How can a small protein grip a surface that is greasy in the middle and charged around the edges? That was the problem posed by this site on CheY, a chemotaxis protein from Hyphomicrobiales. Hydrophobic side chains lay between a cluster of aspartates and a group of arginines, and burying any of those charges without a partner would carry a cost.

The target sequence: MKEDAHVLIVDDDKDIRDLLHEFLKRRGMRVSIAHDGEEMHDVMSRTAVDLIILDVMLPGKSGIEICQDIRRHSRVPIIMLTAIADAADKILGLEIGADDYLAKPFDPRELLARIRAVLRRLENNRAPSRPVHS

The starting design, an 88-residue minibinder: RRRRRRRRRLRRRLFRLLRRLIRRGGSLNFDDFKAEADIVVAADAEDDDDDDDDLAAAIADVLDEFYSLLMPYFSRAKMERRRRRRRQ

Co-folded model of the target and the binder:
């Protein structure tokens, strides 16, 4: 409503990053990209990020480890991108504080819907509109 | 009417482009698709109509269809590269 949501995509695959960048940008989002956890940290230090899309399968520090690191000091929403055959990564991701997951291969339109659902949940938590009682 | 016909033509051109890129062998990448798609889009948008907003929306709809087709392809290709690396 006020500002375009700022989404950060963390994935080491250039084709995936660039495709999602173009797709989400055309849907009215501000988009940043990072190819690993270090670049992600640089982006987050320079600007506010409303949601992170985080691939589990990264070289070096995995997406699970990165999610754990973020949760030590931030509640920023995280959607994990996981391998479809690895249910343990899905469960672990949610247990360590991810807000949603999406199995590969995926349709970017489904990702958009999940982004919107997560952001809507945060809006609802800001200011409950109903009094409980008198 | 005219917007619907333009969209059909653009979709057909982009499908032909995609099939051509896949048939060349090697890996399909987003940069090659985007560069060729931009040329196709520019050629299709040579009309100097005042319908720039309608044209932009039609182009975006068609490109979204192709991005939805390409994303699973890139995801599978990434997973296969990672499997191959781990087996080595």
């Amino acid at each position: 409503m006020k500002e375009d949501a700022h989404v950060l995509i963390v994935d080491d695959d250039k084709d995936i990053r660039d495709l999602l960048h173009e797709f989400l940008k055309r849907r009215g989002m501000r988009v940043s990209i990072a190819h690993d956890g270090e670049e992600m940290h640089d982006v987050m230090s320079r600007t506010a990020v409303d949601l992170i899309i985080l691939d589990v399968m990264l070289p070096g520090k995995s997406g699970i480890e990165i999610c754990q690191d973020i949760r030590r000091h931030s509640r920023v929403p995280i959607i994990m991108l996981t391998a479809i055959a690895d249910a343990a990564d899905k469960i672990l991701g949610l247990e360590i504080g991810a807000d949603d997951y999406l199995a590969k291969p995926f349709d970017p339109r489904e990702l958009l819907a999940r982004i919107r659902a997560v952001l809507r949940r945060l809006e609802n938590n800001r200011a409950p509109s109903r009094p409980v009682h008198s | 009417r005219r917007r619907r016909r333009r969209r059909r033509r653009l979709r057909r051109r982009l499908f032909r482009l995609l099939r051509r890129l896949i048939r060349r062998g090697g890996s399909l990448n987003f940069d090659d698709f985007k560069a060729e798609a931009d040329i196709v889009v520019a050629a299709d948008a040579e009309d100097d109509d005042d319908d720039d907003d309608d044209l932009a929306a039609a182009i975006a709809d068609v490109l979204d269809e192709f991005y939805s087709l390409l994303m699973p392809y890139f995801s599978r290709a990434k997973m296969e590269r990672r499997r191959r690396r781990r087996r080595q």

The binder's third helix ran across the site, from the target's R26 and R27, over its L19 and F23, to its acidic D11, D12 and D55. The second helix sat alongside, near target D15 and E22. Each step swapped binder residues in the working design, meaning the best one so far, and was compared with it. Every structure and every change in binding here was computed, not measured.

## Step 1: D64→Q

The binder's D64 lay against target F23 and formed salt bridges with R26 and R27. With glutamine there, affinity was estimated to be lower than the working design's. No reliable bound structure emerged, but losing a negative charge beside two arginines was a likely cause.

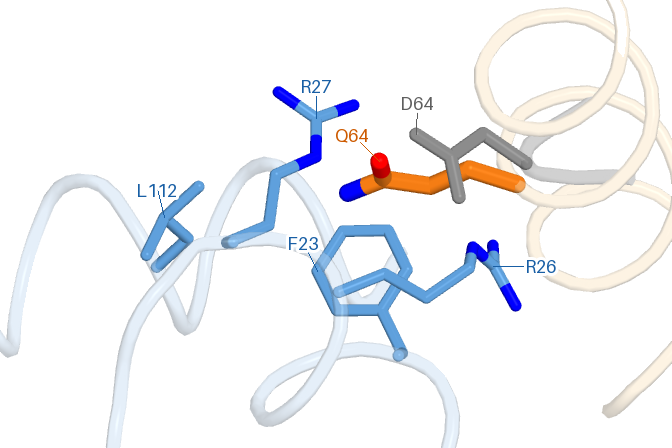
D64→Q overlaid on the earlier pose near target F23, R26 and R27, with the old side chain gray, the new one orange and target residues blue. These views use one predicted model apiece and draw its polar contacts as dashes; the text goes by what most predictions agree on, which may be fewer bonds.

## Step 2: R1→S

R1, at the binder's tip, had no lasting contact with the target. With serine in place, the binder appeared in the model to outbind the working design, and the swap was kept. Serine made no steady contact either. Binder L63 now leaned on target R26, but the contacts did not explain how so remote a change helped.

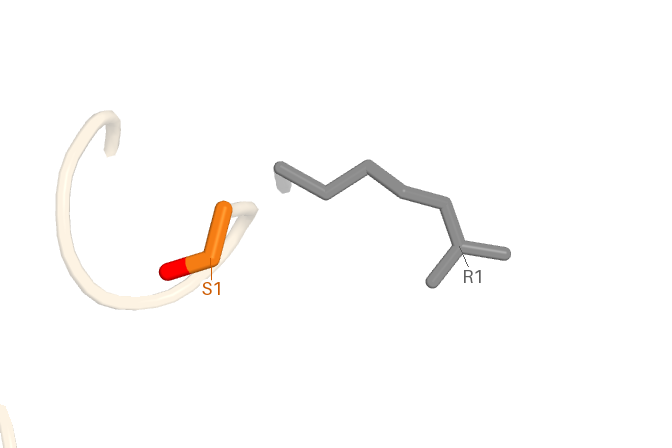
R1→S, with the old binder overlaid on the new pose and no target residue near enough to draw.

## Step 3: Y67→Q

Binder Y67 rested on the target's L19, E22 and F23. Glutamine was predicted to reduce affinity sharply, and the variant could not be placed with confidence. A smaller, polar side chain probably could not replace the ring's broad hydrophobic face.

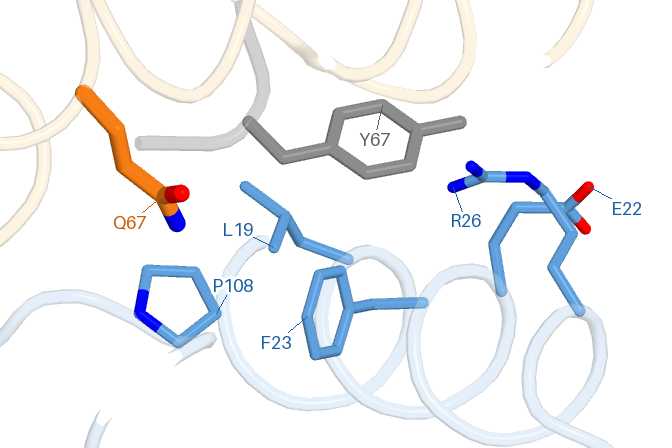
Y67→Q overlaid on the earlier pose, near target L19, E22, F23 and R26.

## Step 4: S75→Y

The binder's small S75 touched only target P105. Tyrosine made for a better predicted binder and joined the working design. It lay against both K104 and P105 of the target, plausibly because a flat ring suits a proline and the carbon stretch of a lysine. Meanwhile binder D64 picked up contact with target F23, and binder M71 lost contact with target I16 and L20.

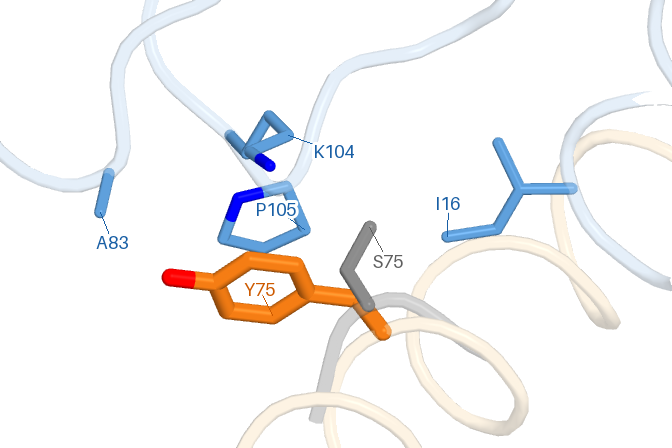
S75→Y beside target I16, K104 and P105.

## Step 5: F30→L and A60→V

Binder F30 packed against target D15, D18, L19 and E22, with a backbone hydrogen bond to D15, while A60 only grazed target R26. The binder bearing both swaps fell far short of the working design in predicted binding. It had no dependable pose, and this step alone could not apportion the blame.

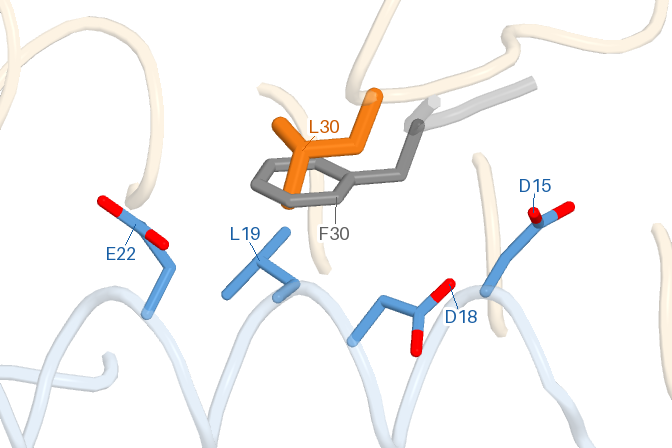
F30→L among target D15, D18, L19 and E22.

## Step 6: Y67→Q

This swap came up again, now with Y75 in the binder and Y67 still covering target L19, E22 and F23. The prediction classed it as strongly affinity-reducing. This time there was a structure to inspect: glutamine kept L19 and hydrogen-bonded to target R26, but let go of E22 and F23. The new bond apparently could not repay the lost packing.

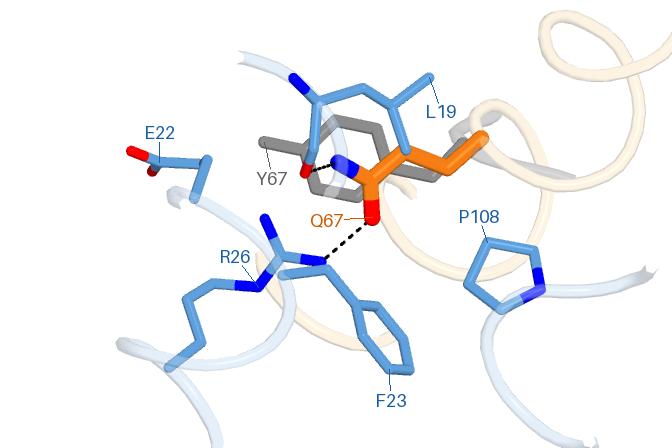
Y67→Q near target L19, E22, F23 and R26.

## Step 7: F30→L and L63→I

Here the swap at F30, which sat on the target helix from D15 to E22, was paired with one at L63, which leaned on target R26. Estimated affinity was far below the working design's, with no trustworthy pose. Suspicion fell on F30→L, shared with step 5, although isoleucine's branching could also have mattered.

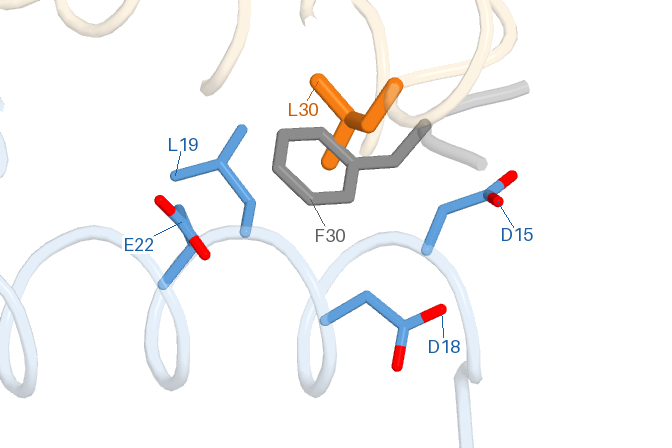
F30→L beside target D15, D18, L19 and E22.

## Step 8: D50→L

D50 sat in a binder loop, without steady target contact. With leucine in place, the binder appeared to match the working design in modelled affinity and was not adopted. Leucine also stayed clear of the target. Binder L70, M71 and Y75 gained contacts with target L19, L20 and I16 respectively, to no evident benefit.

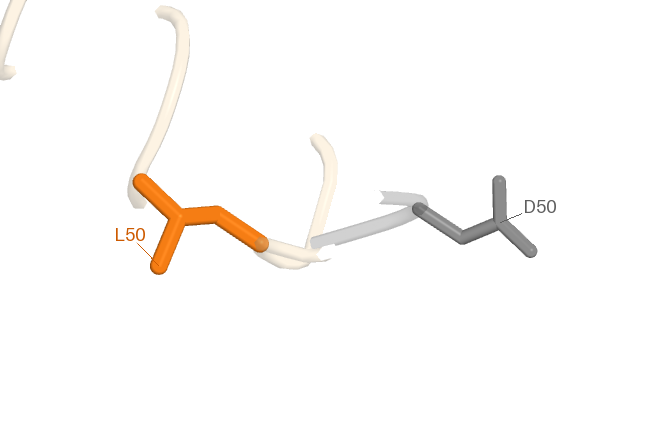
D50→L, with the old binder overlaid on the new pose and no target residue within drawing range.

## Step 9: D64→N

Binder D64 still touched target F23 and paired with R26 and R27. Asparagine was predicted to reduce affinity. It kept the F23 contact but lost both salt bridges. Since asparagine has nearly aspartate's shape, this result, like the glutamine one, pointed to the charge as what counted.

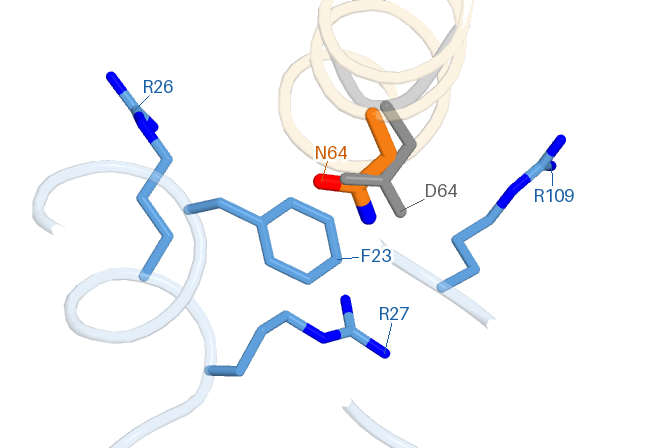
D64→N near target F23, R26 and R27.

## Step 10: R82→Y

Binder R82 lay against target M57 and hydrogen-bonded to its backbone. Tyrosine made for an essentially unchanged binder in the prediction, so arginine stayed. The ring kept the packing without the hydrogen bond, suggesting that the bond was worth little or that the ring made up for it.

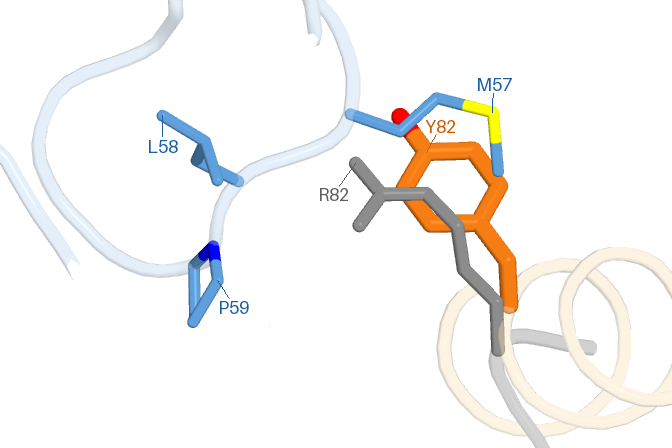
R82→Y beside target M57, L58 and P59.

## Step 11: F30→L

Now binder F30, with its contacts to target D15, D18, L19 and E22, was swapped alone. The leucine variant badly underperformed the working design in computed binding and gave no credible pose. This swap was therefore enough to account for steps 5 and 7. Leucine is hydrophobic too, so the ring's size and flatness probably mattered.

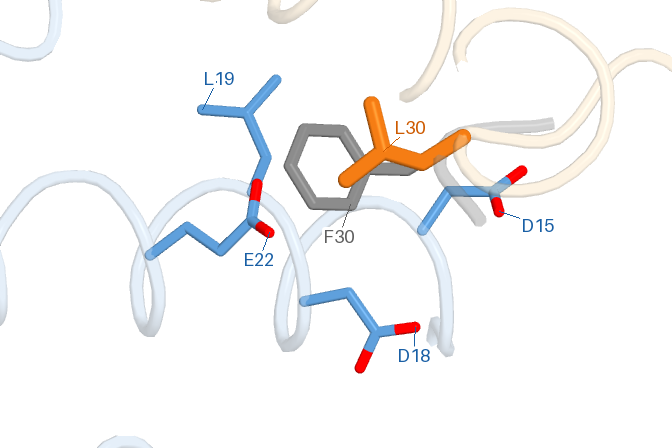
F30→L with target D15, D18, L19 and E22 around it.

## Step 12: F74→K and K78→I

Binder F74 covered target D15 and L19. K78 formed salt bridges with target D11, D12 and D55 and touched D13 and I16, despite the like charge of target K104 nearby. The pair of swaps was classed as severely reducing predicted affinity, and no firm pose was found. One put charge against a leucine and the other took charge from an acidic cluster, so either could have been responsible.

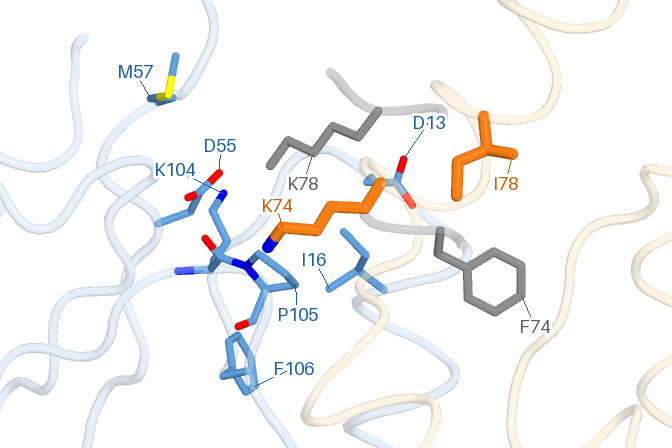
F74→K and K78→I overlaid on the earlier pose, near target D13, I16, D55 and K104.

## Step 13: D64→W and Y67→I

Binder D64 held target R26 and R27, and both it and Y67 touched target F23, with Y67 also covering L19 and E22. The double variant's affinity was estimated to be much lower than the working design's, and its placement was uncertain. Hydrophobic replacements apparently could not stand in for the charge and the ring together, though their separate effects were unknown.

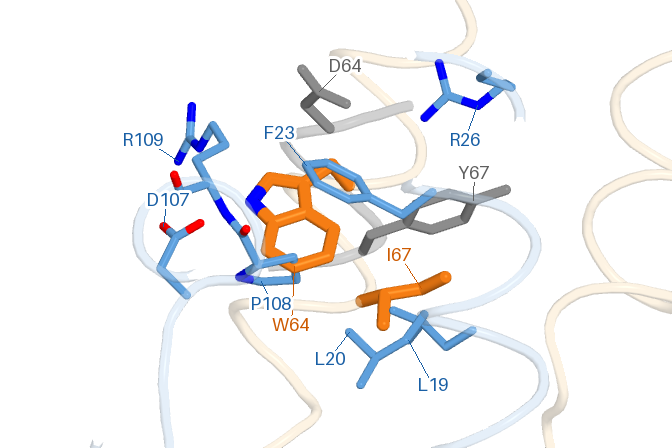
D64→W and Y67→I overlaid on the earlier pose, near target L19, F23, R26 and R109.

## Step 14: Y75→K

The binder's Y75 rested on target K104 and P105. With lysine in place, the binder appeared to fall well behind the working design in modelled binding. There was no convincing pose, but the swap removed the ring and would have set a positive charge beside K104, both plausible penalties.

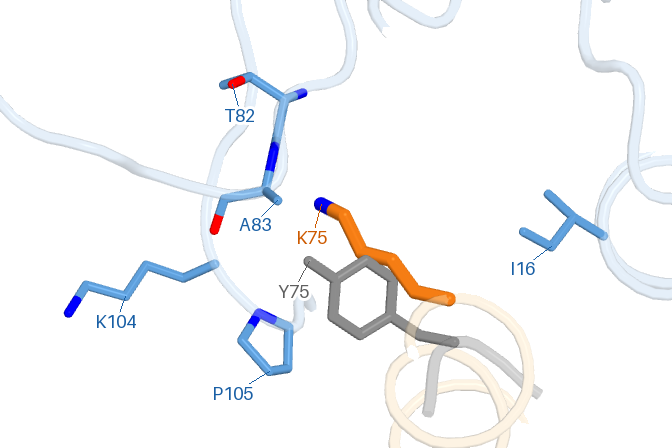
Y75→K near target I16, K104 and P105.

## Step 15: L63→D

Binder L63 lay along target R26. Aspartate was predicted to reduce affinity greatly. It did form a salt bridge with R26, and binder L70, M71 and Y75 gained contacts, while binder D64 lost touch with target F23. Perhaps leucine's cover over the arginine's carbon chain, or its support of the binder's fold, was worth more than another charge pair.

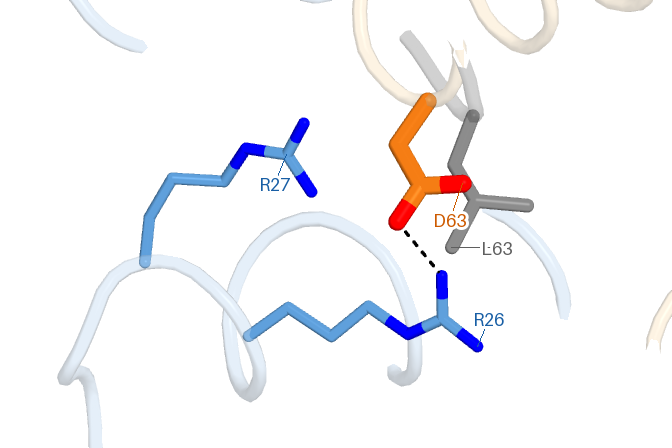
L63→D beside target R26 and R27.

## Step 16: S68→A

Binder S68 hydrogen-bonded to target D107 and R109. Alanine made for a better binder in the prediction and was carried forward. It merely brushed target D107, P108 and R109, so added contact did not explain the gain. Alanine favors helices and is cheaper to shield from water, which may have outweighed the lost bonds.

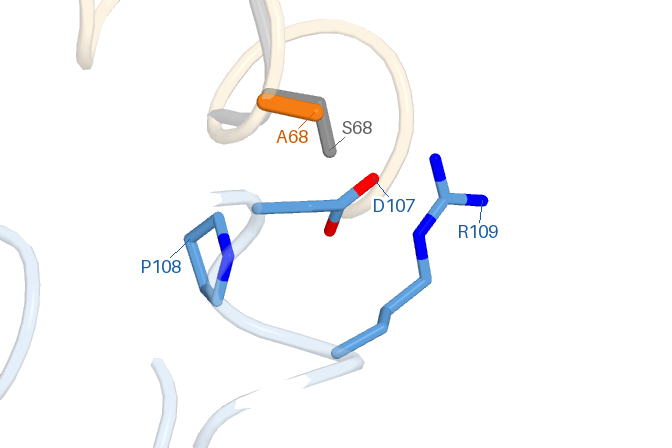
S68→A near target D107, P108 and R109.

## Step 17: N29→T and A60→D

N29, in a binder loop, just reached target D15, and A60 just reached target R26. The binder bearing both swaps outperformed the working design in predicted binding and replaced it. Threonine remained a marginal contact, whereas D60 formed a salt bridge with R26. That bridge, gained with L63 intact, was the likelier explanation, but neither swap was tested alone.

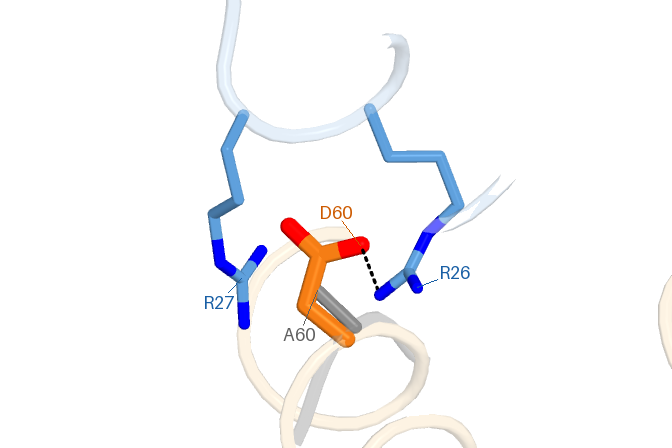
A60→D beside target R26 and R27.

## Step 18: E46→R

E46, on the binder's second helix, made no consistent target contact. The charge reversal was classed as roughly neutral for predicted affinity and was not kept. Arginine found no steady partner on the target either, and a new salt bridge between binder D61 and target R27 brought no clear gain.

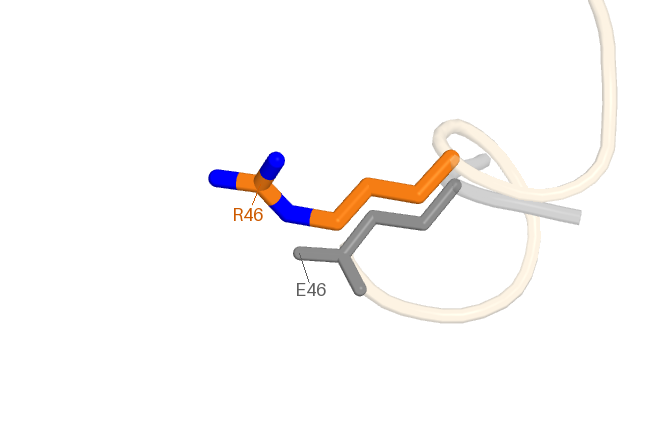
E46→R, with no target residue close enough to show.

## Step 19: D54→E and Y67→Q

Binder D54 had no stable target contact, while Y67 still sat on target L19, E22 and F23. With both swaps, affinity was estimated to be far lower than the working design's. E54 stayed off the interface. Q67 touched L19 and F23 and hydrogen-bonded to target R26, while binder D64 lost contact with target R109. Given steps 3 and 6, the missing ring was the probable cause.

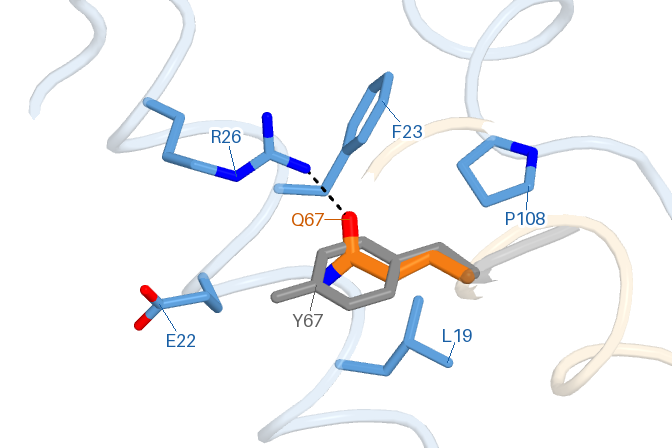
Y67→Q among target L19, E22, F23 and R26.

## The resulting design

The best design came from step 17 and carried R1→S, N29→T, A60→D, S68→A and S75→Y. It was predicted to bind far better than the start, with a confidently modelled interface.

Its sequence: SRRRRRRRRLRRRLFRLLRRLIRRGGSLTFDDFKAEADIVVAADAEDDDDDDDDLAAAIDDVLDEFYALLMPYFYRAKMERRRRRRRQ

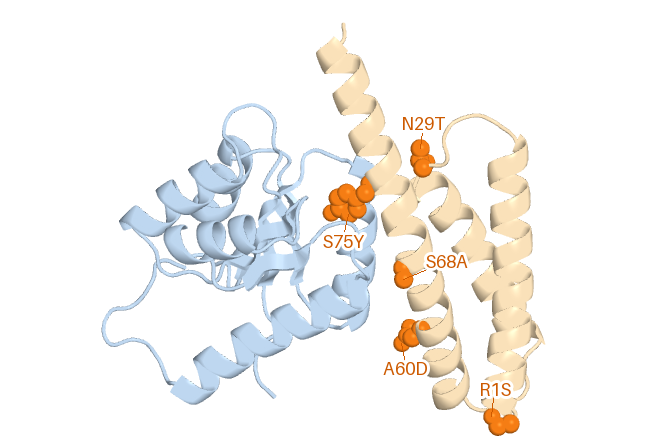
The whole final complex, with the target pale blue, the binder pale orange and side chains that differ from the start as orange spheres.

## What this target wanted

The predictions favored aromatic rings at three binder positions: F30 against the target helix around L19, Y67 over target L19 and F23, and Y75 on target K104 and P105, where it ultimately reached I16 and F106 too. Binder M71 and F74 filled out the hydrophobic center, though neither was tested alone.

At the target's basic edge, the predictions favored an acid at binder position 64 for R26 and R27, and probably another at 60, with leucine kept at 63 and alanine preferred to serine at 68. At the acidic end, binder K78 and R81 supplied matching positive charges, although their individual worth was not established. Binder position 82 tolerated tyrosine as well as arginine.

The swaps to avoid, by these predictions, were leucine at 30, glutamine at 67, lysine at 75, aspartate at 63 and a neutral amide at 64. A new hydrogen bond or salt bridge tended to be a poor trade when it cost established hydrophobic packing.